Mutating an antibody Fv against a Telluribacter DUF3471 protein

The target is a DUF3471 domain-containing protein from Telluribacter, possibly one domain of it: MKKLTLLLLLIWSAAQSQSVTTNNNSAPHKVEDYAGTYQFKDNEYLTNFVVKVTDGALYGEADGNGANKLLPQDQPDVFKSTSQYGSIITFRRDPTSKKVTGLVLRIMDTDMVAERKE

The starting binder is an antibody Fv: VH: EVQLVESGGGLVQPGGSLRLSCAASGFTFNEYTMHWVRQAPGKGLEWVASIIVKLGLTSYADSVKGRFTISADTSKNTAYLQMNSLRAEDTAVYYCARDEDTDPDSDEVNPFVFAYWGQGTLVTVSS VL: DIQMTQSPSSLSASVGDRVTITCRASQSISNWLAWYQQKPGKAPKLLIYSASTLQSGVPSRFSGSRSGTDFTLTISSLQPEDFATYYCQQSSTSRFTFGQGTKVEIK

Binder residues are marked HC (heavy chain) or LC (light chain), and unmarked residues belong to the target. Numbering runs sequentially along each chain. All structures and binding effects here are computed predictions, not experimental findings.

The site spans strands and loops. Initially, HC CDR-H2 lies against a largely hydrophobic patch of Y45, Y85, I107 and M108, next to the acidic D109. HC CDR-H3 hydrogen-bonds to Q84 and reaches K69, L71 and K80, while the LC touches both regions. Each step is compared with the baseline, the best design so far.

1. HC Y32H/T102I/D107Y changes three contacts: HC Y32 grazes Q84, HC T102 hydrogen-bonds to it, and HC D107 packs on L71 and forms a salt bridge with K69. Computed binding is about the same, so the baseline stays. HC H32 has no steady contact, HC I102 only packs on Q84, and HC Y107 only on K69. The pose shifts, letting HC Y60 and HC K65 reach D109, which may offset the lost polar bonds.

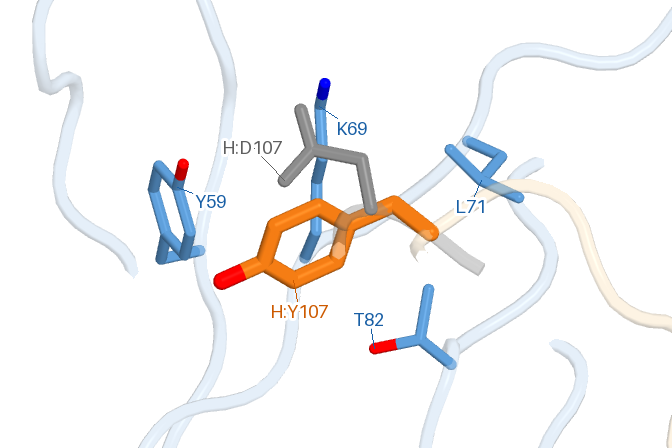
HC D107Y near target K69, L71 and T82, with the old side chain gray, the new one orange and the target blue. Only one of the repeated predictions is pictured each time, with dashes for its possible hydrogen bonds; some don't hold up in repeat predictions, and the text doesn't count them.

2. In HC L57N/S59R/D99R, the old HC L57 packs on Y45, I107 and T110, HC S59 lies against M108 and D109, and HC D99 hydrogen-bonds to Q84. The variant is predicted to bind far worse and is dropped. No reliable pose emerges, so there are no new contacts to inspect. Losing a hydrophobic side chain while adding bulky arginines could disrupt the fit, but the causes cannot be separated.

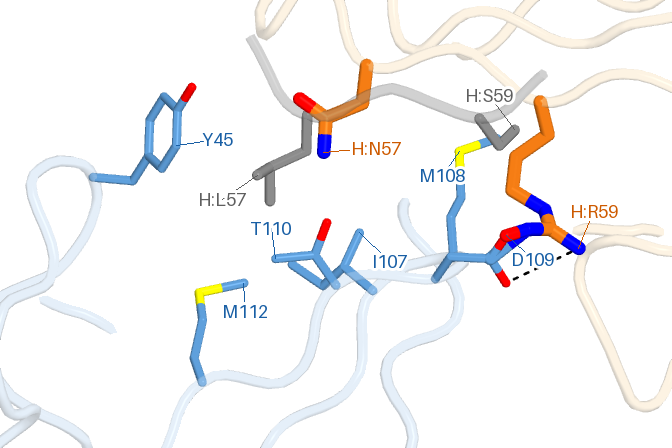
HC L57N/S59R beside target Y45, I107, M108, D109 and T110.

3. HC S50D/N110Q and LC S94R arrive together. Both serines touch M108, LC S94 also hydrogen-bonds to D109, and HC N110 bonds to the Q84 backbone. The predicted effect is strongly negative, and the baseline is unchanged. Again the binder cannot be placed with confidence. Crowding the nonpolar M108 with charged groups is one possible cause, though the longer HC Q110 could also contribute.

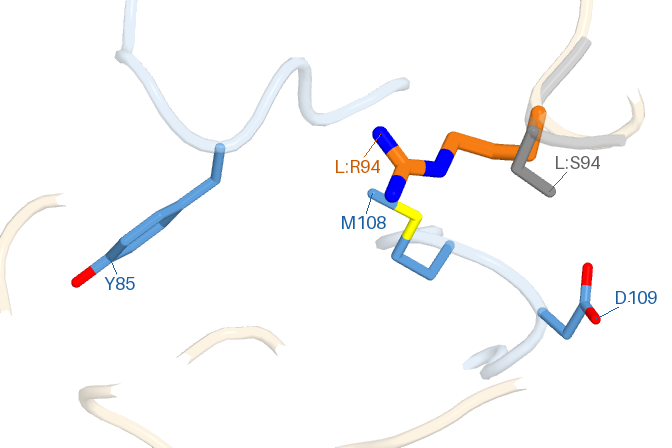
LC S94R with target Y85, M108 and D109.

4. HC S59G removes a small side chain that packs on M108 and D109. Computed binding goes up, giving a new baseline. The glycine only brushes those residues, but the pose shifts: D109 gains a hydrogen bond to the HC Y60 backbone and a salt bridge with HC K65. At Q84, a bond from HC E31 replaces those from HC D99 and HC E100. Better seating may explain the gain, although similar D109 contacts bring no net benefit in step 1.

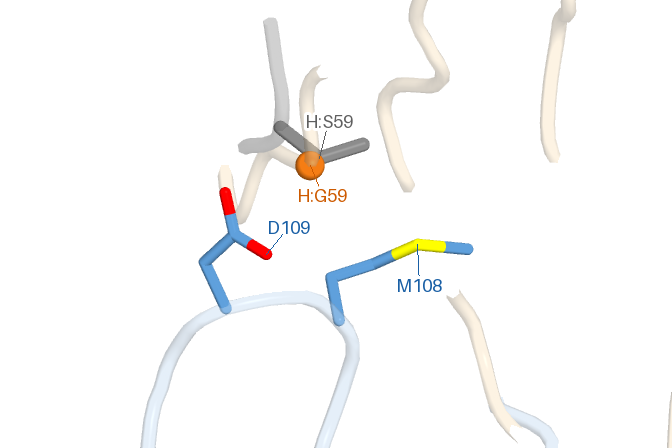
HC S59G next to target M108 and D109.

5. LC W32E replaces a tryptophan that packs on L71 and K80 and hydrogen-bonds to Q73. This design ranks higher and becomes the baseline. LC E32 forms a salt bridge with K80. Pairing with the lysine's charge apparently outweighs the lost aromatic packing and the loss of bonds from HC E31 to Q84 and LC S28 to D74.

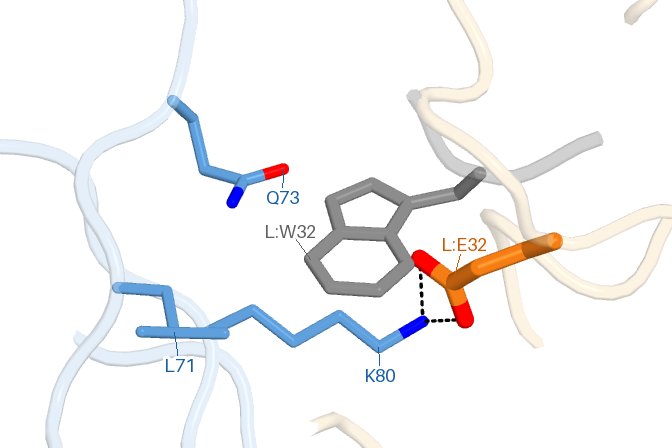
LC W32E among target L71, Q73 and K80.

6. HC S50D/L57Q comes with LC S94P. Both serines rest on M108, and HC L57 covers Y45, I107 and T110. The design ranks far lower and is discarded. All three replacements touch M108, and HC Q57 even hydrogen-bonds to T110 and the I107 backbone. However, the HC K65 salt bridge with D109 and the LC S92 backbone bond to K80 disappear. Stripping water from polar groups to bury them here may cost more than the new bonds repay, though no mutation is isolated.

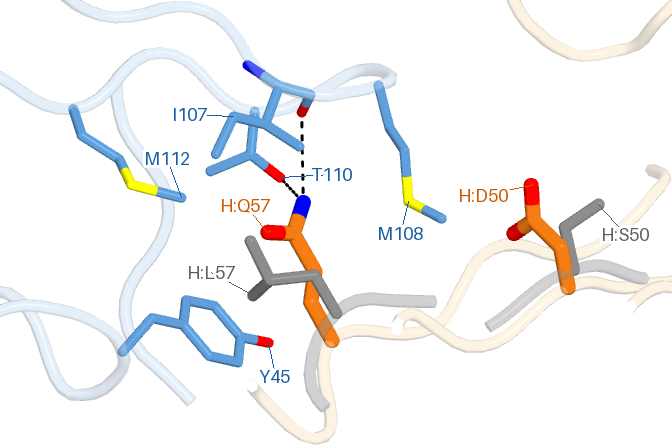
HC S50D/L57Q with target Y45, I107, M108 and T110.

7. LC S28Y enlarges a residue that only skims D74. The predicted effect is neutral, so the serine stays. The tyrosine also just skims D74, suggesting that extra bulk finds little to pack against at this edge.

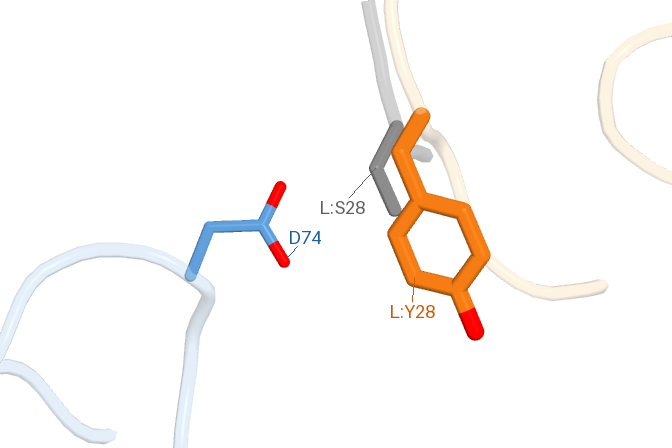
LC S28Y near target D74.

8. HC L55I reshapes a side chain that lies on Y85. The variant ranks about level with the baseline and is not kept. HC I55 packs on L46 instead, and a little packing is gained elsewhere while the LC S92 bond to K80 is lost. These exchanges seem to cancel.

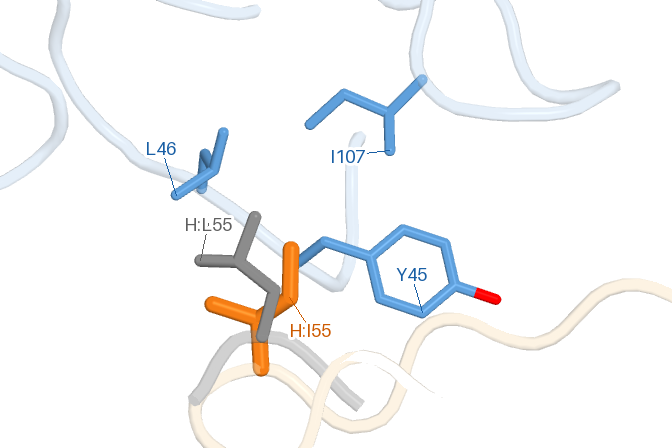
HC L55I beside target Y45, L46 and I107.

9. HC G59S/T102Y/F112Q restores the serine at HC 59, where glycine grazes M108 and D109. In the baseline, HC T102 packs on Q84, and HC F112 on Y85, G86 and M108. The variant is predicted to bind better, and all three mutations carry forward. HC S59 packs on M108, HC Y102 covers S83 and Q84, and HC Q112 hydrogen-bonds to the Q84 backbone. The HC E31 backbone also bonds to Q84, and LC S28 regains its bond to D74. A fuller grip on the Q84 loop is a plausible reason, but the credit belongs to the set. The D109 contacts from step 4 persist, so they do not require glycine.

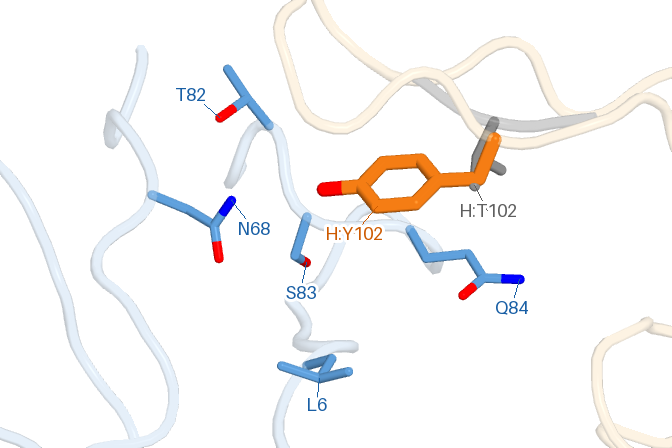
HC T102Y with target T82, S83 and Q84.

10. HC Y102Q takes away the ring lying over S83 and Q84. Computed binding goes down, and the tyrosine is retained. HC Q102 touches only Q84. HC E31, HC N110 and HC Q112 all lose their bonds to Q84, with HC N110 turning to the T82 backbone. The ring probably helps hold the loops in position for those bonds.

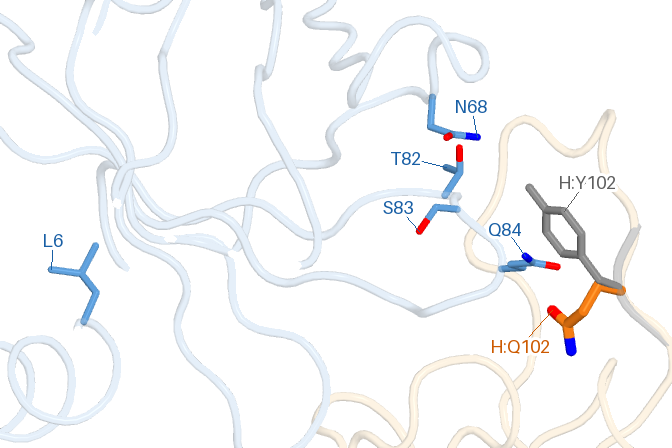
HC Y102Q with target T82, S83 and Q84.

11. HC E108D shortens an acidic side chain in faint contact with L71 and T82. Predicted binding hardly moves, and the baseline stands. HC D108 just brushes T82, so neither acid appears to contribute much direct contact.

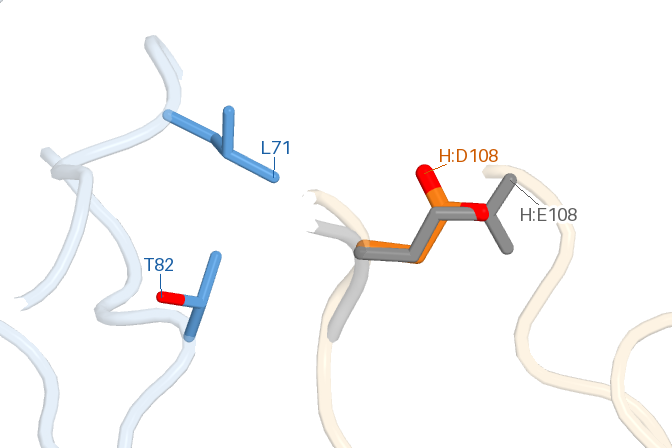
HC E108D near target L71 and T82.

12. HC K54S replaces a lysine that has no steady target contact in the baseline. The ranking is essentially unchanged, and the mutation is set aside. The serine only grazes Y85, suggesting that this position is peripheral.

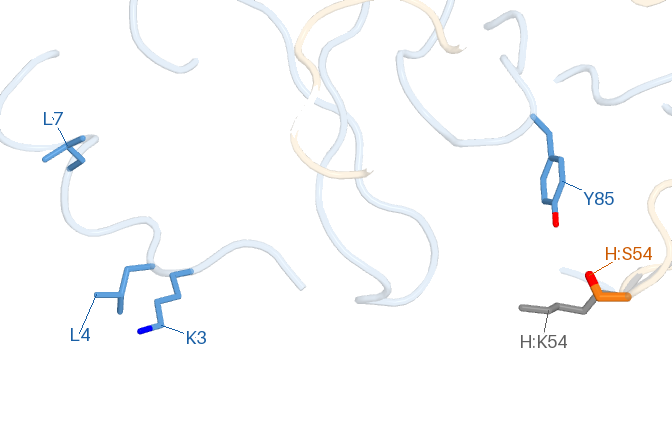
HC K54S with target Y85, K3, L4 and L7.

13. HC L55F puts an aromatic ring where leucine packs on Y85. It is predicted to bind about as well as the baseline, which keeps its leucine. HC F55 also packs on Y85, while LC S28 loses its bond to D74. Together with step 8, this suggests tolerance for several hydrophobic shapes.

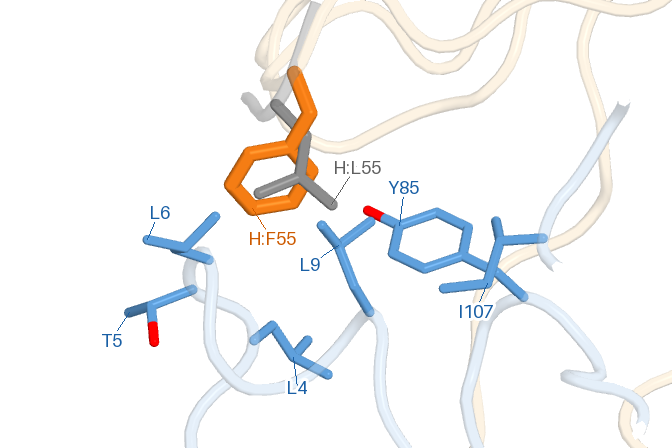
HC L55F with target Y85, I107 and L6.

14. HC Q112H replaces the amide that hydrogen-bonds to the Q84 backbone. The predicted effect is negative, so the glutamine stays. Histidine makes only light contact with Q84, Y85 and G86. The pose shifts, HC Y102 leaves S83 and Q84, and HC N110 loses its Q84 bond, although HC S106 gains one to T82. The rigid ring probably cannot reproduce glutamine's bonding geometry.

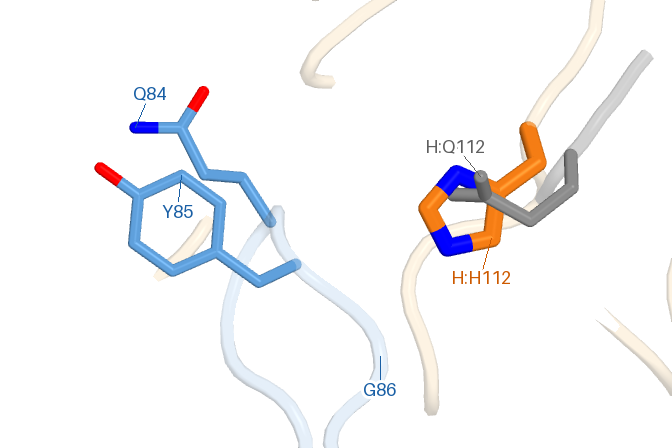
HC Q112H against target Q84, Y85 and G86.

The best design overall comes from step 9. It differs from the start by HC T102Y/F112Q and LC W32E, ranks far higher, and has a confidently predicted interface.

Its sequence is: VH: EVQLVESGGGLVQPGGSLRLSCAASGFTFNEYTMHWVRQAPGKGLEWVASIIVKLGLTSYADSVKGRFTISADTSKNTAYLQMNSLRAEDTAVYYCARDEDYDPDSDEVNPQVFAYWGQGTLVTVSS VL: DIQMTQSPSSLSASVGDRVTITCRASQSISNELAWYQQKPGKAPKLLIYSASTLQSGVPSRFSGSRSGTDFTLTISSLQPEDFATYYCQQSSTSRFTFGQGTKVEIK

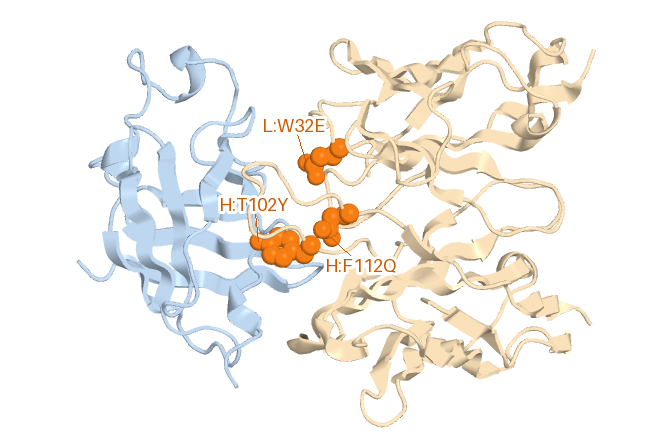
The final complex, with the target pale blue, the binder pale orange and side chains that differ from the start as orange spheres.

The predictions favor a binder that holds the Q84 loop with both packing and hydrogen bonds: tyrosine at HC 102 over S83 and Q84, and amides at HC 110 and HC 112 facing the Q84 backbone. They also favor complementary charges, with LC E32 opposite K80 and HC K65 opposite D109, beside the backbone bonds from HC T58 and HC Y60.

On the patch formed by Y45, Y85, I107 and M108, the favored design uses hydrophobic side chains at HC 52, HC 55 and HC 57, with small, uncharged ones at HC 50, HC 59 and LC 94. The substitutions tried at HC 54, HC 55, HC 108 and LC 28 make little predicted difference. The predictions argue against glutamine at HC 102, histidine at HC 112, and combinations that bring charged or more polar groups onto the hydrophobic patch, although those combinations do not reveal which mutation does the harm.